The target is an archaeal type II toxin-antitoxin system RelE/ParE family toxin.

Target sequence: MKLKAHPLFEKDVKKLDKKDREGISVALKRLKENFIRYKPIKGIPNCFRLRIGNLRVVYIVKGDEIWILIVEKRKQVYKEMKKRLR

Starting minibinder sequence: QEEEEERSSELLTELYVHEGDLKTARSASEKASAARAAARIVSKVSPRRLRSFKAVLDFFKRFVRRDRSKDASAQRAMRALLRAARRLERRAQQ

The two are predicted to dock like this:
Amino acid sequence: MKLKAHPLFEKDVKKLDKKDREGISVALKRLKENFIRYKPIKGIPNCFRLRIGNLRVVYIVKGDEIWILIVEKRKQVYKEMKKRLR
Amino acid sequence: QEEEEERSSELLTELYVHEGDLKTARSASEKASAARAAARIVSKVSPRRLRSFKAVLDFFKRFVRRDRSKDASAQRAMRALLRAARRLERRAQQ
Repeated sequence: MKLKAHPLFEKDVKKLDKKDREGISVALKRLKENFIRYKPIKGIPNCFRLRIGNLRVVYIVKGDEIWILIVEKRKQVYKEMKKRLR
Repeated sequence: QEEEEERSSELLTELYVHEGDLKTARSASEKASAARAAARIVSKVSPRRLRSFKAVLDFFKRFVRRDRSKDASAQRAMRALLRAARRLERRAQQ
């Protein structure tokens, strides 16, 4: 599986404080190791959410690729997920 | 700008993966491999984007500084990563 990121990933990361940024490497490593373990997002096919402490990573599976859709400290509104999925 | 954002986000994602690989490396070989891969990615980062990469670069510099590997290949890879990070920072000041 190849790990990809939505173009807004850099901006999402810039919003995080130092502690939450440290969780990103843990989250991405877990996704590469076993992307199917995590909670599906109701109503959006192949979209999942993983939690590391206060950090939440929303991703979508597309064929042999895993796309990091949103990285957030607090629950993002459902609207932002739909906007990025277009 | 959108292409620049997409490339920058891809590079940043790769660096965070390599950070994770360094944190969990179980052998000098794994450590060397992750450090070399990270150095290659850092070399591709635009100096204009330094601010976004500062946190992961600071991790790499701290990791190299604290590394106690006796393996020559791992030591060379660590030095290469440190040099890449420092070069990017210097280029951002020009």

All structures and effects on binding here are computed rather than measured, with each verdict resting on how a predicted interface scores.

The first variant carries L12W, and predicted affinity decreases sharply. In the binder's first helix, Leu12 nestles against the target's Phe9, Glu10 and Val13. With tryptophan there, the binder has no reliable placement on the target, which suggests that the large ring does not fit the space leucine fills.

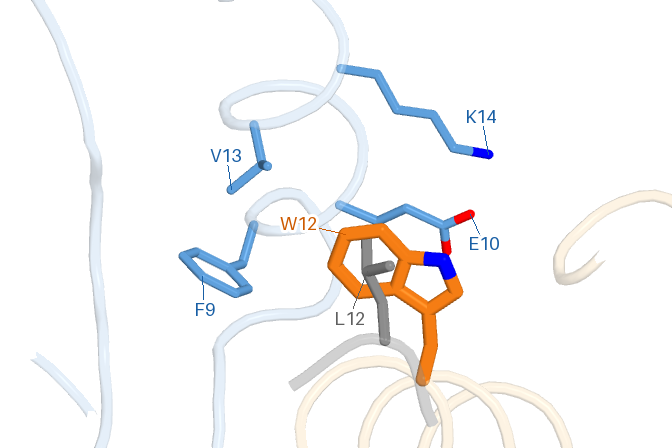
L12W beside target Phe9, Glu10, Val13 and Lys14, with the old side chain in gray, the new one in orange and target residues in blue. Dashes in these pictures mark polar contacts in a single prediction; only those that persist from model to model count as bonds in the text.

S9D is also predicted to diminish binding greatly. The binder's Ser9 lies against target Pro7 and Phe9 and hydrogen bonds to the backbone of Pro7, Phe9 and Glu10. Aspartate leaves the docking uncertain, plausibly because it removes the hydroxyl and brings a negative charge close to target Glu10.

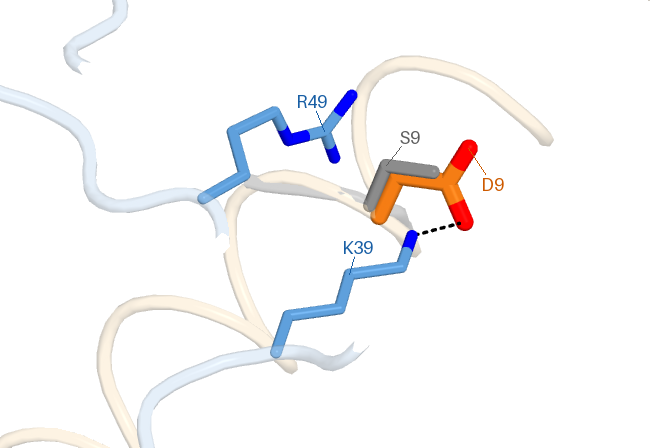
S9D with target Lys39 and Arg49, the old binder overlaid on the new pose.

The L12V variant is inferior by the score. Valine keeps the position hydrophobic, but the complex is no longer modelled with confidence. Its shorter, beta-branched side chain may fall short of target Phe9 and Val13. Taken with the tryptophan result, this points to a site sized for leucine.

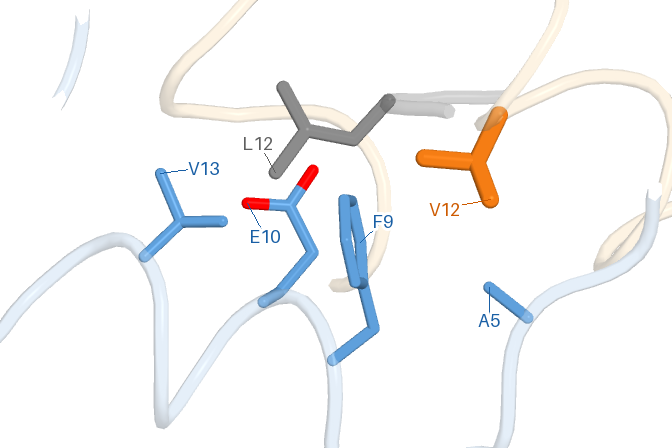
L12V among target Ala5, Phe9, Glu10 and Val13.

With E19P, predicted affinity decreases steeply. The binder's Glu19 rests on target Ser25 and hydrogen bonds to it, while the proline variant finds no convincing binding mode. Proline lacks a backbone amide hydrogen and restricts the chain's geometry, so it may distort this part of the first helix.

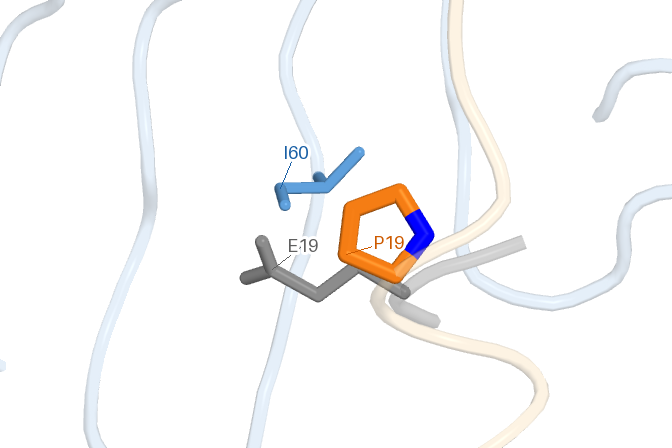
E19P with target Ile60, the old binder superimposed on the new pose.

E6R is predicted to boost binding. Both glutamate and arginine at this first-helix position lean on Pro7, in a target loop, and elsewhere the binder's Val17 loses touch with target Lys32. These contacts do not explain the gain. Arg6 is carried forward into the parent sequence, the running best against which each new variant is compared.

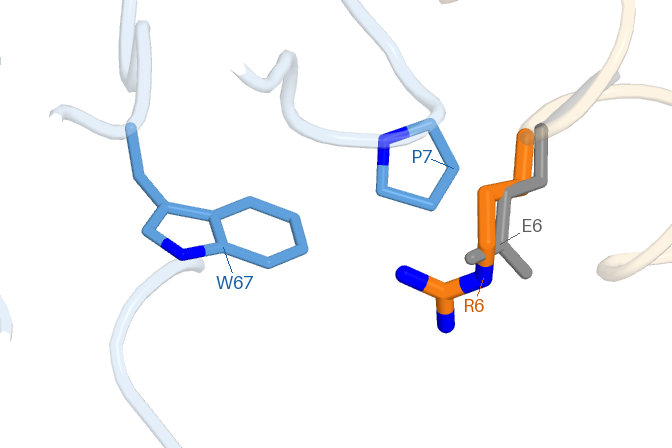
E6R near target Pro7 and Trp67.

Pairing R49M with A55F, both in the binder's third helix, gives a variant that is inferior by the score. Arg49 forms a salt bridge with target Glu10, a residue methionine only grazes. Phe55 extends alanine's contact with target Arg21 to Lys18 and Glu22, and binder Ser52 gains a hydrogen bond to target Lys14. Losing a polar partner for Glu10 may outweigh those additions, though the two substitutions cannot be judged separately.

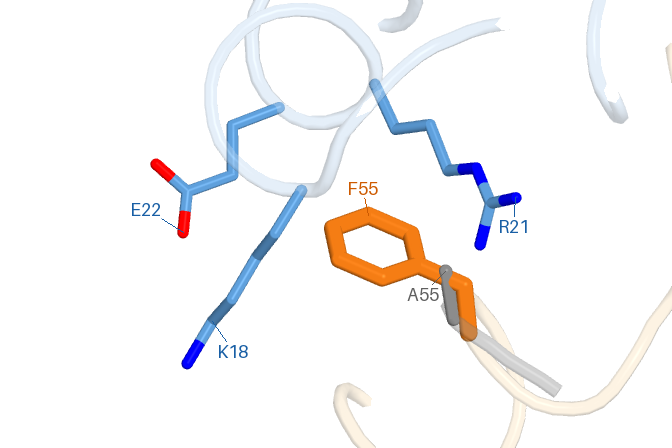
A55F alongside target Lys18, Arg21 and Glu22.

Together, G20I and A55E are predicted to diminish binding severely. In the parent sequence, Gly20 just brushes target Ser25 and Ala55 sits against target Arg21. The variant has no dependable docked structure. Isoleucine might crowd a close approach between the proteins, or glutamate might fit poorly despite the nearby positive charge.

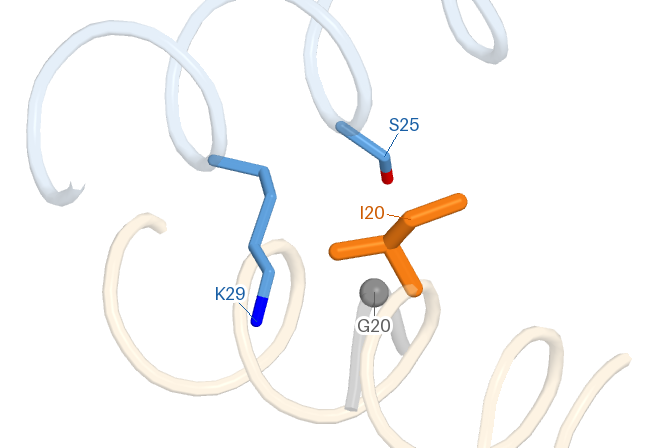
G20I next to target Ser25 and Lys29.

Predicted affinity increases with the combination of E10Q and R51D. The binder's own Glu10 has no lasting contact with the target, whereas Gln10 hydrogen bonds to the backbone of Leu3 and Ala5 in a target strand and lies along Lys4. An amide can both donate and accept hydrogen bonds, which suits exposed backbone. Binder position 51 makes no consistent contact before or after, so glutamine is the likelier contributor, although it is not tested alone. Both substitutions join the parent sequence.

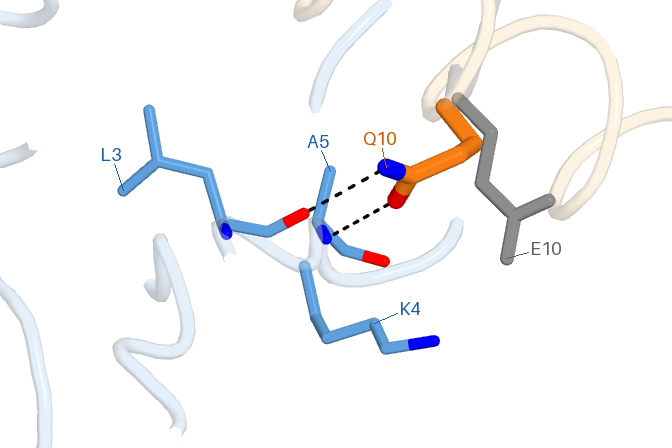
E10Q beside target Leu3, Lys4 and Ala5.

A variant with S9W and T13F is far inferior by the score. Where Thr13 only skims the target, Phe13 presses into Leu3, Lys4, Ala5, Phe9, Leu28 and Ile68. Trp9 lies across target Ala5, His6 and Pro7 and has a backbone hydrogen bond with Glu10, but serine's bonds to Pro7 and Phe9 disappear. The binder's Arg6 also leaves Pro7 and Gln10 loses its bonds to the strand, while Asp21 gains a salt bridge with target Lys32. The added bulk appears to displace this end of the helix.

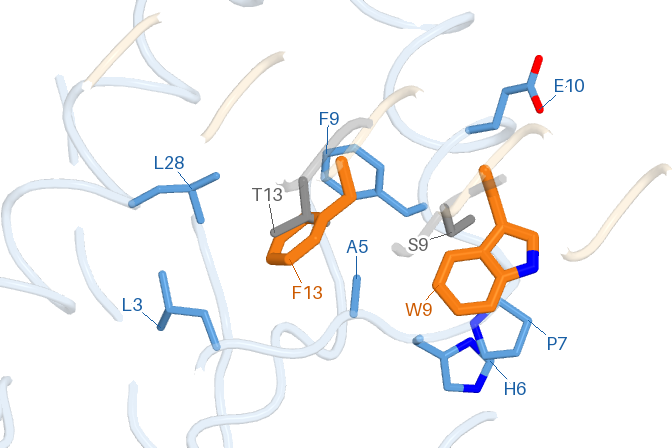
S9W and T13F among target Leu3, Ala5, His6, Pro7, Phe9, Glu10 and Leu28.

E2F combined with A55S is predicted to boost binding. Near the binder's N-terminus, Phe2 settles on target Pro7, which Glu2 hardly reaches. In the third helix, Ser55 turns a now marginal alanine contact with target Arg21 into closer packing and a hydrogen bond. Aromatic rings pair well with proline, and a hydroxyl can accept a bond from arginine, so either could help. The parent sequence takes on both.

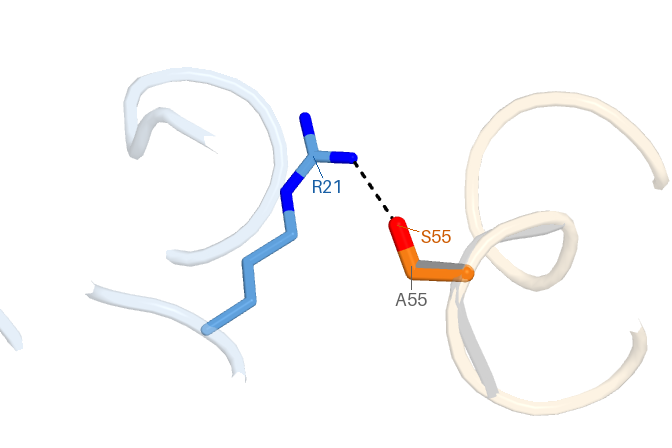
A55S with target Arg21.

E19L leaves predicted affinity essentially unchanged. Leucine still touches target Ser25 but cannot reproduce glutamate's hydrogen bond. Elsewhere, binder Asp58 gains a salt bridge with target Lys18, binder Phe59 meets Lys18 and Arg21, and binder Arg62 no longer sits near the like charge of Lys18. Against that, binder Lys23 loses its bond to Ser25 and Ser52 its contact with target Lys14. Glu19 stays, but its hydrogen bond looks dispensable, which supports a backbone explanation for the proline result.

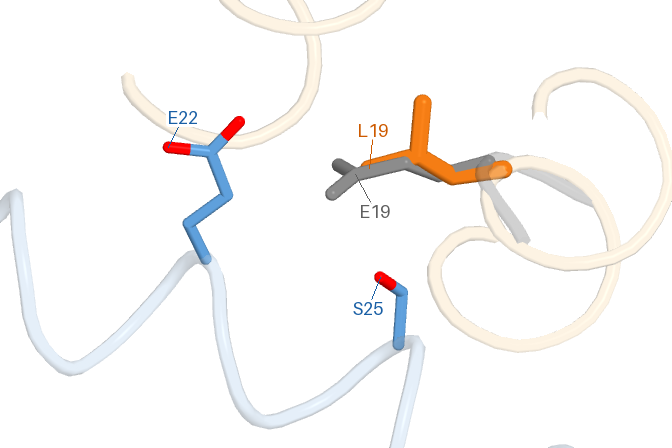
E19L near target Glu22 and Ser25.

The E5I variant is far inferior by the score. Isoleucine makes fuller contact with target Pro7 than Glu5 does, while binder Arg49 stops resting against target Glu10. That hardly accounts for so large a drop. Glu5 forms a salt bridge with target Lys11 in the starting model, so its charge may matter, though that pairing is not seen for the current parent sequence.

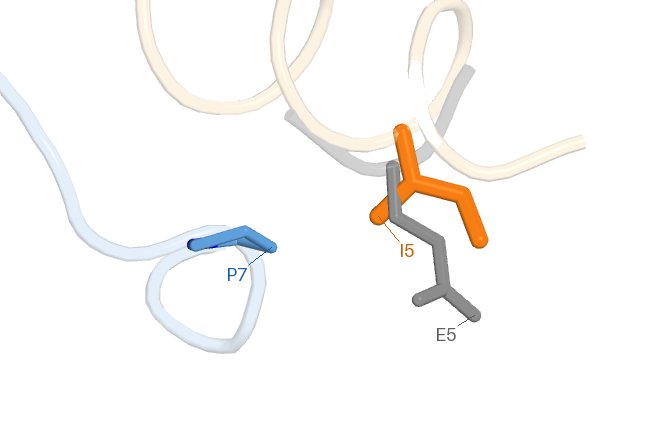
E5I beside target Pro7.

R6A is predicted to diminish binding strongly. Arg6 lies against target Pro7, and with alanine in its place the binder's position becomes uncertain. Since glutamate and arginine both reach the proline, this site seems to call for a long side chain.

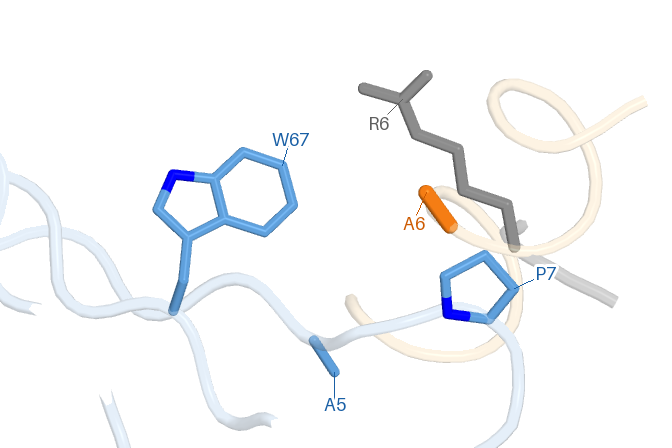
R6A with target Ala5, Pro7 and Trp67.

When F2L and Y16W are introduced together, predicted affinity decreases markedly. In the parent sequence, Phe2 covers target Pro7 and Tyr16 fits against Ile24 and Ser25 on a target helix. No trustworthy complex emerges for the variant. Tryptophan may be too broad for tyrosine's place, or leucine a poorer partner for the proline, and the pair leaves that question open.

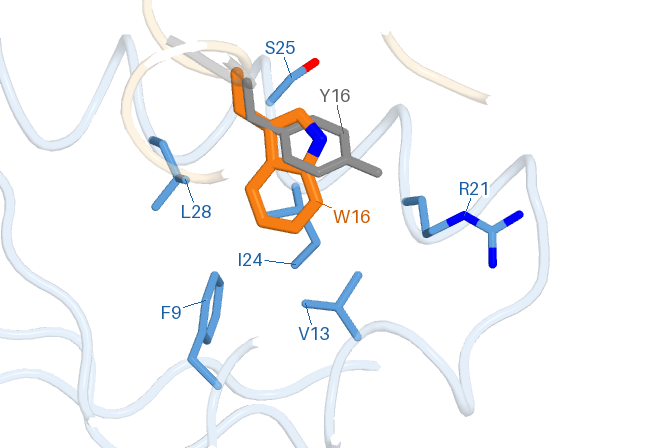
Y16W among target Phe9, Val13, Arg21, Ile24, Ser25 and Leu28.

S9I with L12F is far inferior by the score. Ser9 hydrogen bonds to the target backbone at Pro7 and Glu10, and Leu12, a helical turn away, meets Phe9, Glu10 and Val13. The variant cannot be placed with any certainty. Losing the hydroxyl and enlarging the leucine could each be responsible, in keeping with the earlier substitutions at these positions.

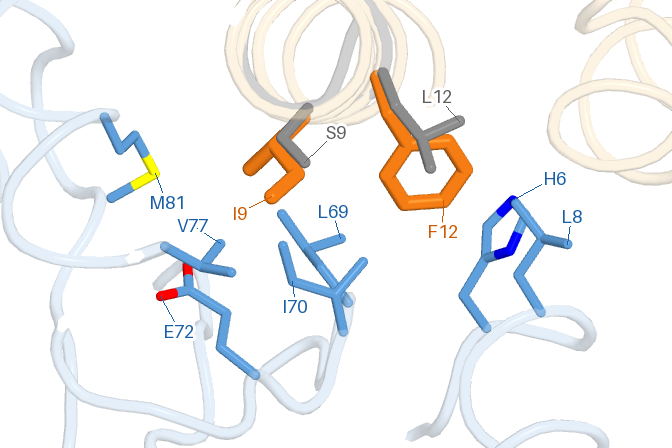
S9I and L12F with target His6, Leu8, Leu69, Ile70, Glu72, Val77 and Met81, the old binder overlaid on the new pose.

The T13L variant is superior by the score. Thr13 rests only on target Leu3, whereas leucine also reaches Lys4, Ala5, Phe9, Leu28 and Ile68. This largely hydrophobic patch, where the target's strands meet its helices, probably suits a longer nonpolar side chain. Phenylalanine reaches the same residues in the S9W and T13F variant, which casts suspicion on Trp9 there without proving that Phe13 is tolerated. Leu13 enters the parent sequence.

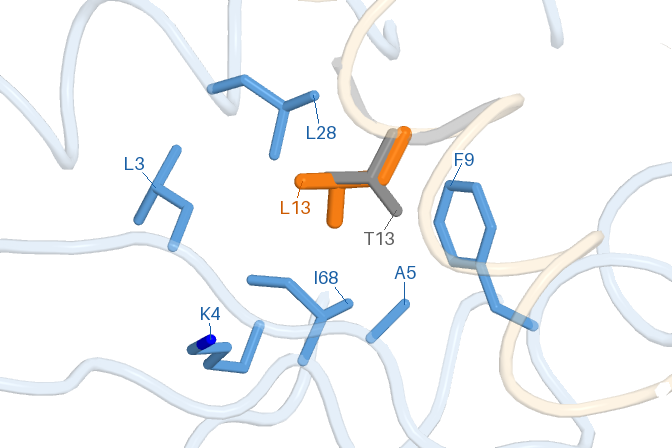
T13L among target Leu3, Lys4, Ala5, Phe9, Leu28 and Ile68.

Predicted affinity holds about steady with S52H. In the third helix, Ser52 hydrogen bonds to target Glu10 and touches both Glu10 and Lys14, while histidine keeps only the packing against Glu10. Binder Ser9 also loses its bond to the target's Phe9 backbone, and binder Arg49 its packing on Glu10. Other polar partners of Glu10 may make the serine's bond expendable. The substitution is not carried forward.

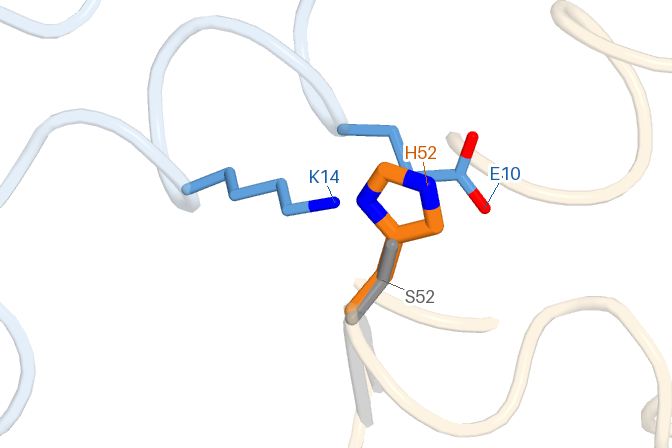
S52H beside target Glu10 and Lys14.

K23R is roughly level with the parent sequence by the score. Lys23, late in the first helix, hydrogen bonds to target Ser25, whereas arginine makes only glancing contact. That bond appears to contribute little, and lysine stays.

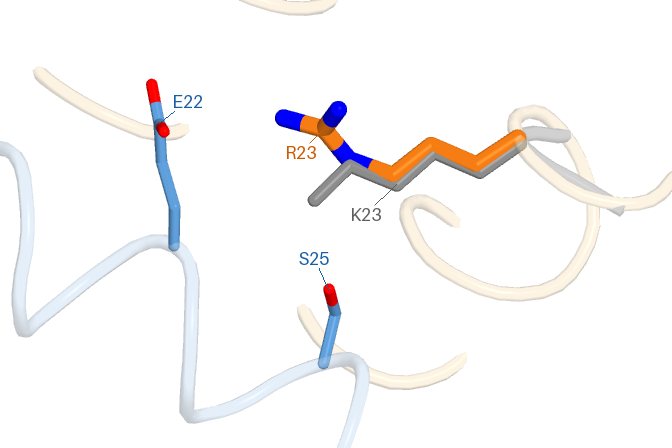
K23R near target Glu22 and Ser25.

Combining K23R with R49H is likewise predicted to make little difference to binding. Arg23 again scarcely meets target Ser25. His49 stays against target Glu10 and replaces arginine's salt bridge with a hydrogen bond. Set beside the earlier methionine variant, this hints that a polar partner is enough, though position 49 is never changed alone. Neither substitution is kept.

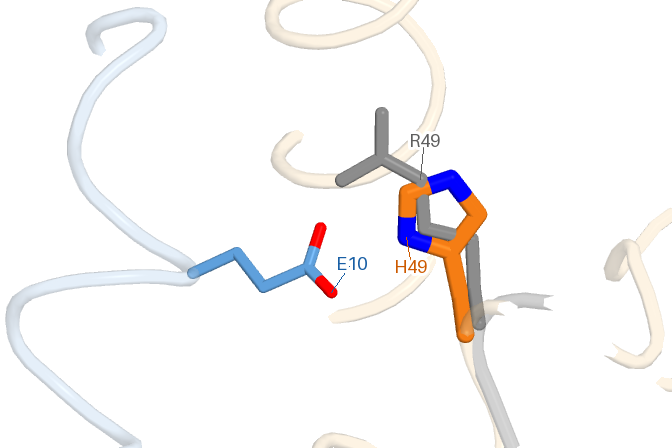
R49H with target Glu10.

The best design overall is the one produced by T13L, which also carries E2F, E6R, E10Q, R51D and A55S. It is far superior to the start by the score, and its interface is predicted with confidence.

Final sequence: QFEEERRSSQLLLELYVHEGDLKTARSASEKASAARAAARIVSKVSPRRLDSFKSVLDFFKRFVRRDRSKDASAQRAMRALLRAARRLERRAQQ

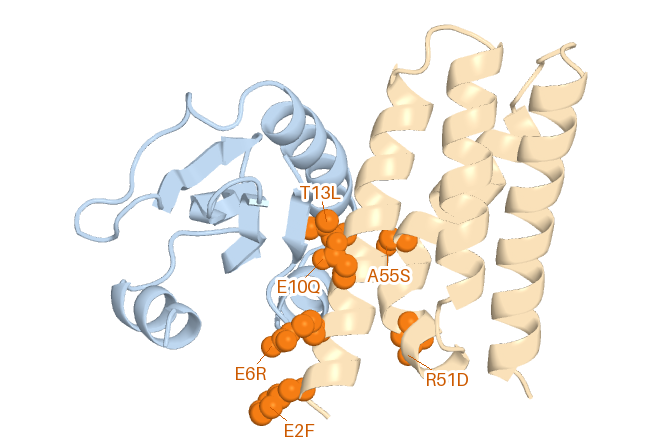
The whole final complex, with the target in pale blue, the binder in pale orange and the side chains that differ from the start as orange spheres.

Against this target, the predictions favor a closely fitted first helix. They prefer a small serine at binder position 9 to hydrogen bond with the target backbone around Pro7, Phe9 and Glu10, and leucines at 12 and 13 to cover the hydrophobic surface around target Phe9. Glutamine at 10 suits the neighboring target strand. Near the N-terminus, they favor glutamate at 5, which pairs with target Lys11 in the final model, and a long arginine at 6 against Pro7. Further along, binder Tyr16 and Val17 extend the nonpolar contact, and Asp21 pairs with target Lys29 and Lys32.

In the third helix, the best design offers polar side chains at 49 and 52 to target Glu10, and at 55 to target Arg21. Positions 19, 23, 49 and 52 allow some variation, while the individual worth of Phe2, Gln10, Asp51 and Ser55 remains uncertain because they arrive in pairs. The predictions argue against charge or bulk at 9, side chains larger or smaller than leucine at 12, isoleucine at 5, alanine at 6 and proline at 19. On the weaker evidence of paired substitutions, they also discourage extra bulk at 16 and 20.